# Side-chain changes in an antibody Fv designed against a putative quinol monooxygenase

The most distinctive residue of the site was a glutamate in a β-strand, which met the antibody through both packing and main-chain hydrogen bonds. It belonged to the target, a putative quinol monooxygenase from Actinomycetes. Every structure and effect on binding described here was computed rather than measured.

Target sequence: MTAITVIARLTAREGQEDAVRAMSVSLVEPSRSEEGNLSYRTYNDATDARRWVVVEEWESREAFDRHLSSPHMASAFEAGAMLLDSPPVELIVATDDHARVDAPS

Starting Fv: VH: EVQLVESGGGLVQPGGSLRLSCAASGFTISSYFMHWVRQAPGKGLEWVASIITSAGKTYYADSVKGRFTISADTSKNTAYLQMNSLRAEDTAVYYCARQSLFFIIGEDFDYWGQGTLVTVSS VL: DIQMTQSPSSLSASVGDRVTITCRASQSIDIYVAWYQQKPGKAPKLLIYSDDKLQSGVPSRFSGSRSGTDFTLTISSLQPEDFATYYCQQYNWRNPGILTFGQGTKVEIK

Computed backbone of the complex, before any changes:
């Protein structure tokens, strides 16, 4: 099984900065309690209160897929429809490839 | 490989019922919207119903509300459309399709099944 | 309900022509538009998603663009396999369970 890193980007609607902060904070403990979560951290941009990045580590892609279908993520998606400027965008990176490769031959 | 296979279409009398199935493989339906879209002969595409199973949320077009029920069984990785009180205007090819709500960079957004024909006729 | 007004309803063109199809959204600026190609007897095939993103495996002669509530599909040099019916489809990402299709544009050989 290959551990993965996920980077998600979110932008609050203008005027919804406090509500998005509350939503972002509320996801931390439920996400960290999921089977297969290795870490889950949420960051607010120091110069733009609307912008958030979530950095996640999961034991496998399957663990991440279960996270996406969890009740707390379903609730966050519904809330996000009212609070976010655009849909969240996610990038998935396989962690093992970073750790093992100097350069391919 | 992602595949969607519809089944359950056929000929039925007005007022009758049919249950359509959409069997999914190559992905887990719980992280996607599953949609039913129909196309009457010689006509354009019409959205019918949607489900996201993780939230337990369902959505219906006004033309089918109260008569059709969308559901899913995640253990069988299958979505269903229960069609009751069928009318002649429900005659169409019924497609299932998936749609991701999460914009994951580098991944596909759309797959459709082959369609299953429902004919409502006396 | 959100409406999509697609135009033209049909057009005739020759191989090599530039073809432009337009959809106008009726209500919301929070929408994303996808474009589909459908050939007779086949399921629709996704060409463009999120207004202007090319689906994997789709030739680069297809492109999408947006100006306000006007959305455009362009085929830069029409090929024989491009004669088909094209549909725009939108959803409001804030209410994403509801889809709306345009009426379709049939592209025919001149």

Residues are numbered sequentially along each chain, not by an antibody convention. The glutamate, target E90, paired its backbone with heavy-chain F103 and I105 in CDR-H3. The heavy chain also reached the target's helices, packing against L68, S69 and F77 and forming salt bridges with R61 and E78, while the light chain covered the end of a helix and the loop through target P87. Each trial altered the parent, meaning the best design up to that point.

## Trial 1: heavy-chain F103V and I105V

Per the model, heavy-chain F103V with I105V probably left recognition of the target intact, and the parent was retained. Both CDR-H3 valines kept their backbone hydrogen bonds to target E90. V103 exchanged packing against target P87 for packing against V89 and a backbone bond to P88, while V105 held target L91 but released V89. Heavy-chain S31 added a backbone bond to target S69. Valine favors extended conformations, which may explain why the strand pairing survived.

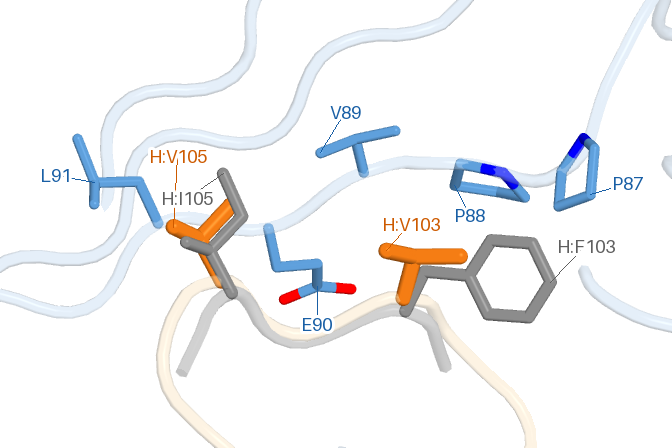
Heavy-chain F103V and I105V, with old side chains in gray, new ones in orange, and target P87, P88, V89, E90 and L91 in blue. The close-ups each come from a single predicted structure, whose polar contacts are dashed; the text counts only contacts that most of the models share.

## Trial 2: heavy-chain S54N and light-chain Y91Q

Predicted engagement of the target by the variant carrying heavy-chain S54N and light-chain Y91Q persisted essentially unchanged, and neither change was kept. In CDR-H2, S54 had simply rested against target S69; the asparagine amide added hydrogen bonds to that residue's backbone and side chain. Other heavy-chain contacts formed with target D65 and S69, but heavy-chain I105 left target L91. Light-chain position 91 made no lasting contact in either form. Surface hydrogen bonds compete with water, so the new ones may have offered little net benefit.

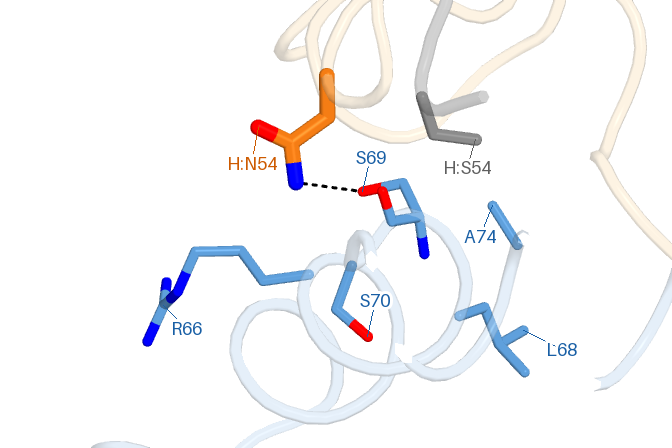
Heavy-chain S54N beside target R66, L68, S69, S70 and A74.

## Trial 3: heavy-chain I104L and light-chain R94K

For heavy-chain I104L with light-chain R94K, predicted binding was far lower, and the parent stood. Heavy-chain I104 had packed against target E90 and I92, while R94 in CDR-L3 had hydrogen-bonded to the backbone of target A81 and L84. The variant could not be placed reliably, so its contacts were unknown. Although both changes look conservative, leucine branches at a different carbon and lysine lacks arginine's broad array of donors. Either difference could have mattered.

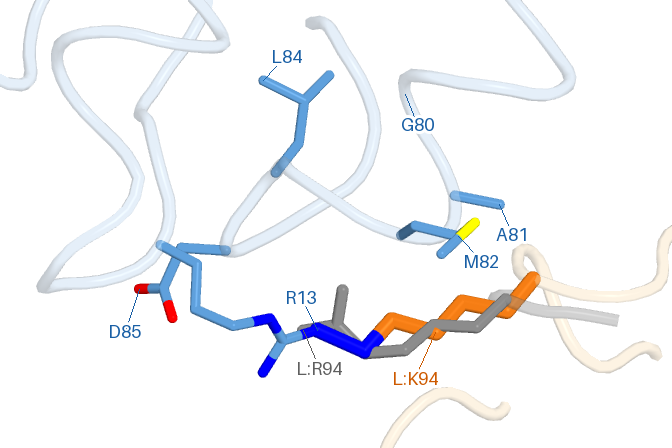
Light-chain R94K with target R13, G80, A81, M82, L84 and D85.

## Trial 4: heavy-chain S54N, F103V and I105V

With heavy-chain S54N, F103V and I105V, the modelled affinity stayed about where it was, so the parent remained. The pose shifted: V103 had no stable contact, and V105 touched target E90 without its backbone bond. N54 hydrogen-bonded to target S69, and heavy-chain A55 and L101 gained contacts around target L68 and S69, while light-chain P96 left target F77. The added helix contacts may have offset the lost strand pairing.

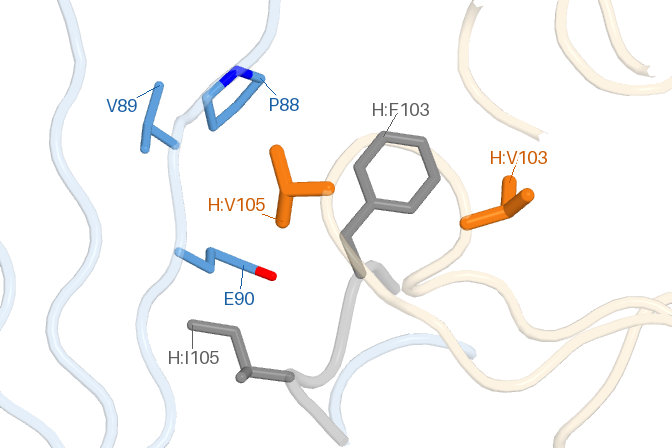
Heavy-chain I105V and F103V with target P88, V89 and E90, the old binder laid onto the new pose.

## Trial 5: heavy-chain S54N, I105R and F109S

Heavy-chain S54N, I105R and F109S: no appreciable change in predicted binding, and no new parent. N54 bonded to the backbone of target L68 and S69, and heavy-chain position 109 remained without stable contact. R105 lost target V89 but preserved the backbone bond to E90 and the packing against L91. The aliphatic stem of arginine plausibly stood in for isoleucine at a position that worked partly through its main chain.

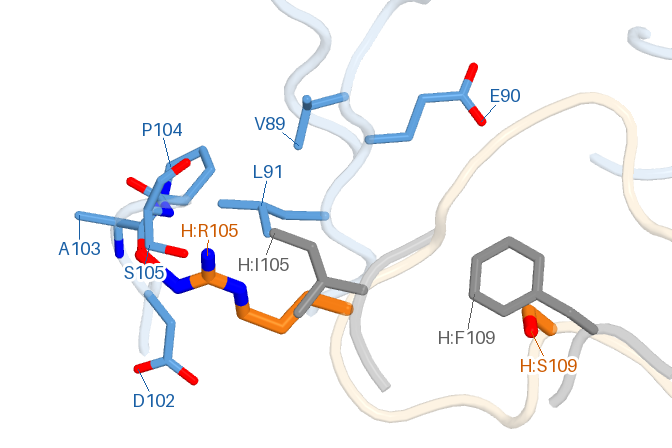
Heavy-chain I105R and F109S with target V89, E90, L91, D102, A103, P104 and S105.

## Trial 6: heavy-chain I104S and light-chain Y32K

Per the model, heavy-chain I104S with light-chain Y32K probably impaired recognition, and the pair was discarded. The small, polar serine lost the isoleucine's packing against target E90 and I92. Its neighbors loosened too: heavy-chain F103 lost target P87 and its backbone bond to E90, and heavy-chain I105 lost target V89. Because light-chain K32 still lay against target P87, the contacts pointed toward I104S, although the trial did not isolate it.

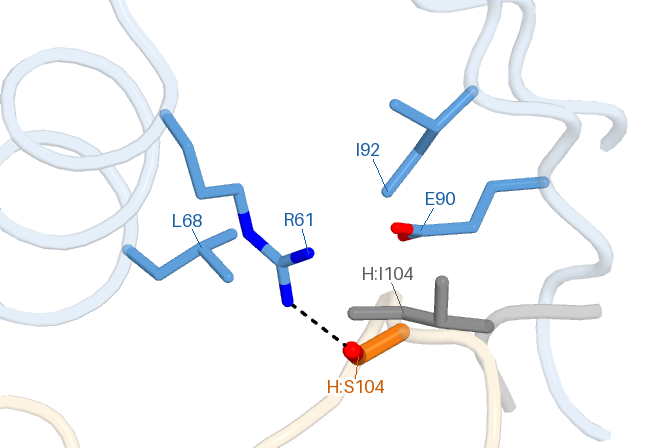
Heavy-chain I104S among target R61, L68, E90 and I92.

## Trial 7: heavy-chain I105N and E107Y, light-chain Y32T

Computed engagement by the variant with heavy-chain I105N and E107Y and light-chain Y32T waned sharply, leaving the parent in place. No dependable pose emerged. The changes put a polar amide where isoleucine had met target V89 and L91, removed the charge paired with target R61, and took away the CDR-L1 ring that lay against target P87. Any of these could have contributed.

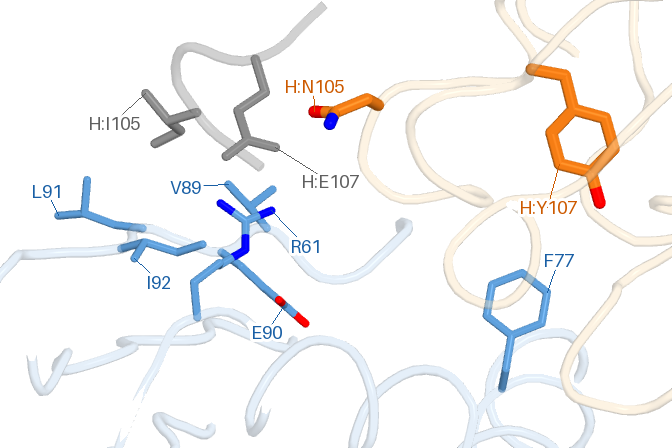
Heavy-chain I105N and E107Y with target R61, F77, V89, E90, L91 and I92, the variant laid onto the parent's pose.

## Trial 8: heavy-chain S54N, light-chain Y32E and N95I

For heavy-chain S54N with light-chain Y32E and N95I, expected binding was lower, and the variant was dropped. In a shifted pose, light-chain E32 only grazed target P87, and light-chain position 95 still had no stable partner. N54 again bonded to target S69, and further heavy-chain contacts formed with target D65, S69 and E78. As S54N had been tolerated in earlier combinations, the lost tyrosine was a plausible cause: an aromatic face suits a proline ring better than a carboxylate does.

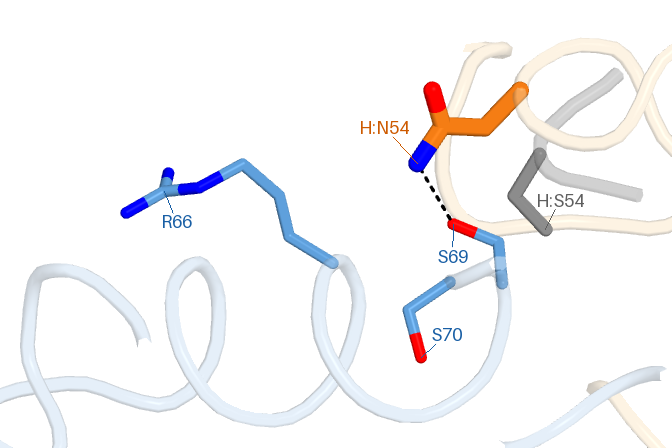
Heavy-chain S54N with target R66, S69 and S70, the old binder laid onto the new pose.

## Trial 9: heavy-chain S54R and light-chain R94K

With heavy-chain S54R and light-chain R94K, the predicted affinity fell, and the parent was kept. Heavy-chain R54 stayed against target S69 and added a bond to the L68 backbone. Light-chain K94 remained near the like charge of target R13 and bonded to the A81 backbone, but no longer to L84. Lysine thus seemed to retain arginine's electrostatic cost without bridging two carbonyls, though a penalty from S54R could not be excluded.

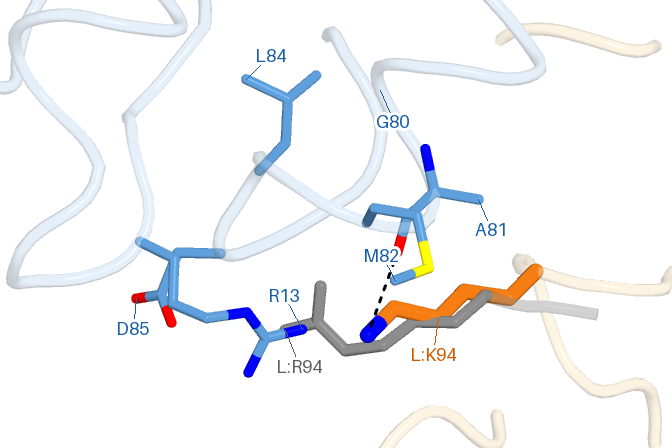
Light-chain R94K beside target R13, G80, A81, M82, L84 and D85.

## Trial 10: heavy-chain A55V and light-chain K53R

Heavy-chain A55V with light-chain K53R: a better predicted binder, which became the parent. In CDR-H2, alanine had scarcely reached target A74, whereas valine's two additional carbons packed against it. Heavy-chain F33 gained target F77 and heavy-chain F102 gained target M73, although heavy-chain K57 lost its salt bridge to target E78 and light-chain P96 left target F77. Position 53 in CDR-L2 made no stable contact before or after. Fuller hydrophobic packing on the helix was therefore the likelier explanation, but the changes were not tested apart.

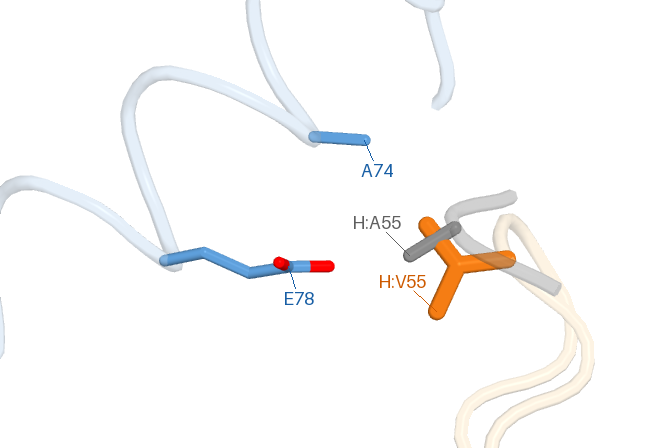
Heavy-chain A55V with target A74 and E78.

## Trial 11: heavy-chain T28V, Y32L and I104V

Per the model, heavy-chain T28V, Y32L and I104V probably impaired recognition, and none was carried forward. In CDR-H1, position 28 had no lasting contact in either form, and L32 lost the tyrosine's marginal approach to target R61. V104 still met target I92, but heavy-chain F102 lost target M73. A shorter side chain at 104 may have supported CDR-H3 less well, yet these small differences did not clearly explain the decline.

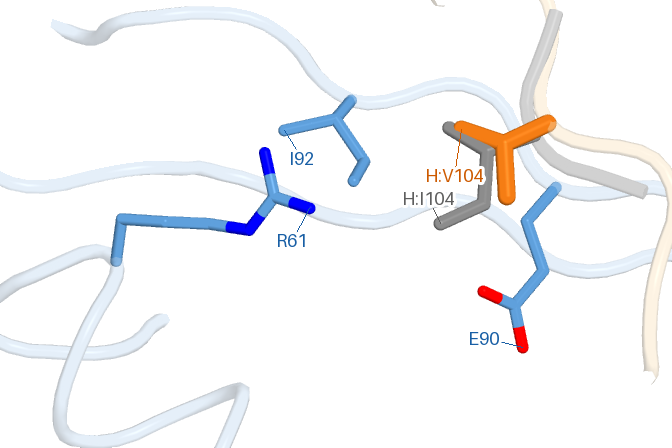
Heavy-chain I104V with target R61, E90 and I92.

## Trial 12: heavy-chain I105V and F109G, light-chain I29D

Modelled engagement by the variant with heavy-chain I105V and F109G and light-chain I29D intensified, and it became the parent. V105 kept the backbone bond to target E90 and packing against L91, giving up V89. Neither of the other positions made stable contact before or after. The gains lay in CDR-H2, where V55 now also met target F77 and E78 and heavy-chain K57 recovered its salt bridge; light-chain W93 meanwhile lost target G80. An indirect adjustment of the loops was possible, but no single change could be credited.

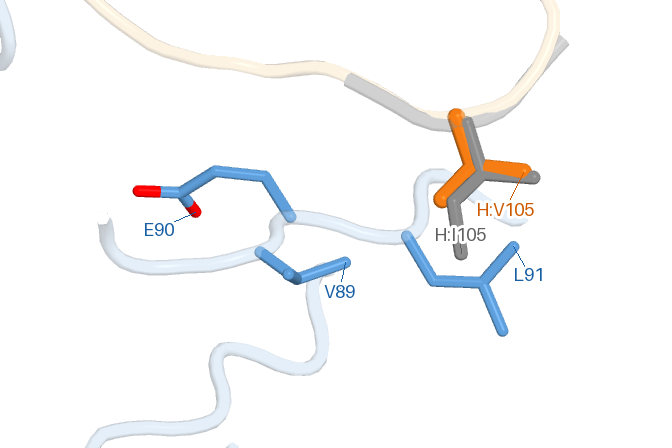
Heavy-chain I105V against target V89, E90 and L91.

## Trial 13: heavy-chain S30G and K57R, light-chain Y32G

For heavy-chain S30G and K57R with light-chain Y32G, computed binding was much lower, so the parent stayed. R57 preserved the salt bridge to target E78. However, heavy-chain G30 lost the hydrogen bond to target S69, light-chain G32 lost target P87, and heavy-chain V55 withdrew from target A74 and F77. New packing between light-chain R94 and target R13 evidently did not compensate. Besides removing side chains, the glycines may have loosened their loops.

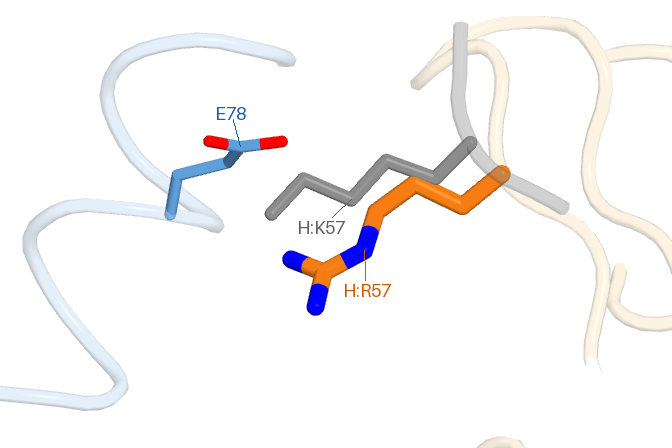
Heavy-chain K57R with target E78.

## Trial 14: heavy-chain S30F and E107L, light-chain R94Y

With heavy-chain S30F and E107L and light-chain R94Y, the expected affinity fell steeply, and the changes were rejected. The variant had no trustworthy pose. In the parent, these positions had supplied, respectively, a hydrogen bond to target S69, the salt bridge to R61, and bonds to the A81 and L84 backbone. The more hydrophobic replacements were presumably ill suited to those polar partners.

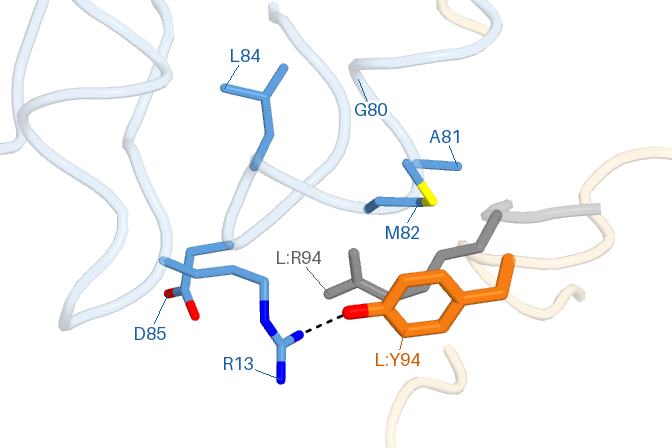
Light-chain R94Y with target R13, G80, A81, M82, L84 and D85.

## Trial 15: heavy-chain F102S and light-chain R94L

Heavy-chain F102S with light-chain R94L: a far worse predicted binder, which did not replace the parent. Its placement on the target was uncertain. Serine was unlikely to fill the space of a phenyl ring against target L68 and M73, and a leucine side chain could not donate hydrogen bonds to target A81 and L84. The share of each loss was unresolved.

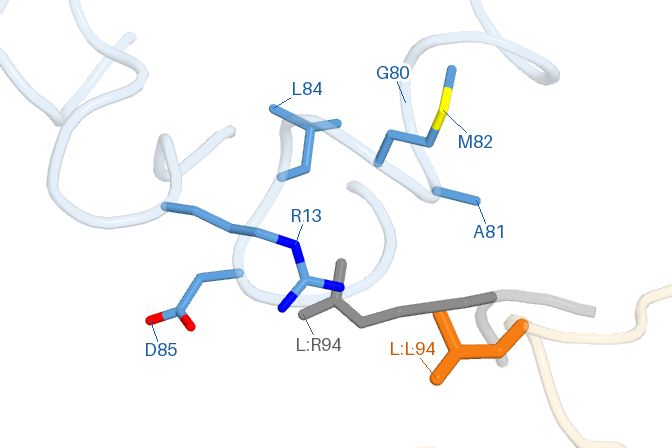
Light-chain R94L with target R13, G80, A81, M82, L84 and D85.

## The resulting design and the preferences of the site

The best design came from trial 12 and carried heavy-chain A55V, I105V and F109G with light-chain I29D and K53R. It was predicted to bind far better than the starting Fv, with moderate confidence in the modelled interface.

Final Fv: VH: EVQLVESGGGLVQPGGSLRLSCAASGFTISSYFMHWVRQAPGKGLEWVASIITSVGKTYYADSVKGRFTISADTSKNTAYLQMNSLRAEDTAVYYCARQSLFFIVGEDGDYWGQGTLVTVSS VL: DIQMTQSPSSLSASVGDRVTITCRASQSDDIYVAWYQQKPGKAPKLLIYSDDRLQSGVPSRFSGSRSGTDFTLTISSLQPEDFATYYCQQYNWRNPGILTFGQGTKVEIK

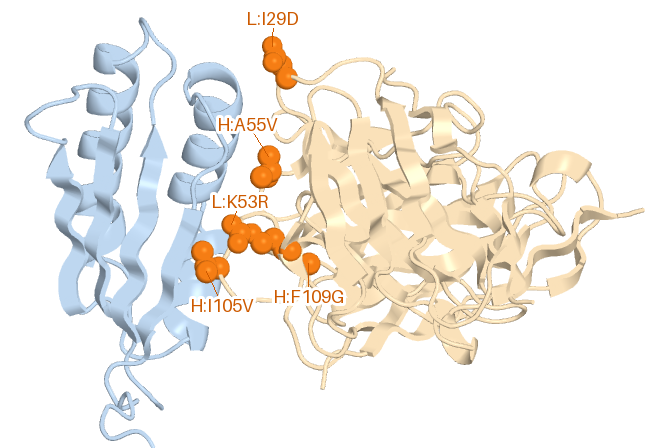
The whole final complex, with the target in pale blue, the binder in pale orange, and side chains that differ from the start as orange spheres.

Because every trial combined changes, the preferences of individual positions remained inferences. The predictions favored a CDR-H3 whose backbone paired with target E90 at heavy-chain positions 103 and 105, where valine was tolerated, as was arginine at 105. Around that pairing they favored an aromatic heavy-chain F102 against target L68 and M73, an isoleucine at heavy-chain 104 against target I92, and an acidic heavy-chain E107 opposite target R61. On the helical face, they favored a compact hydrophobic heavy-chain V55 against target A74 and F77, accompanied in the best design by a basic heavy-chain K57 at target E78 and the hydroxyl of heavy-chain S30 at target S69.

In the light chain, the favored design retained the rings of Y32 and W93 against target P87, with light-chain R94 bridging the backbone of target A81 and L84 despite the nearby target R13. Extra hydrogen bonds from heavy-chain position 54 brought no evident gain. The predictions argued most consistently against replacing heavy-chain I104, light-chain Y32 or light-chain R94, since every variant that did so fared worse, even when the substitute was chemically similar.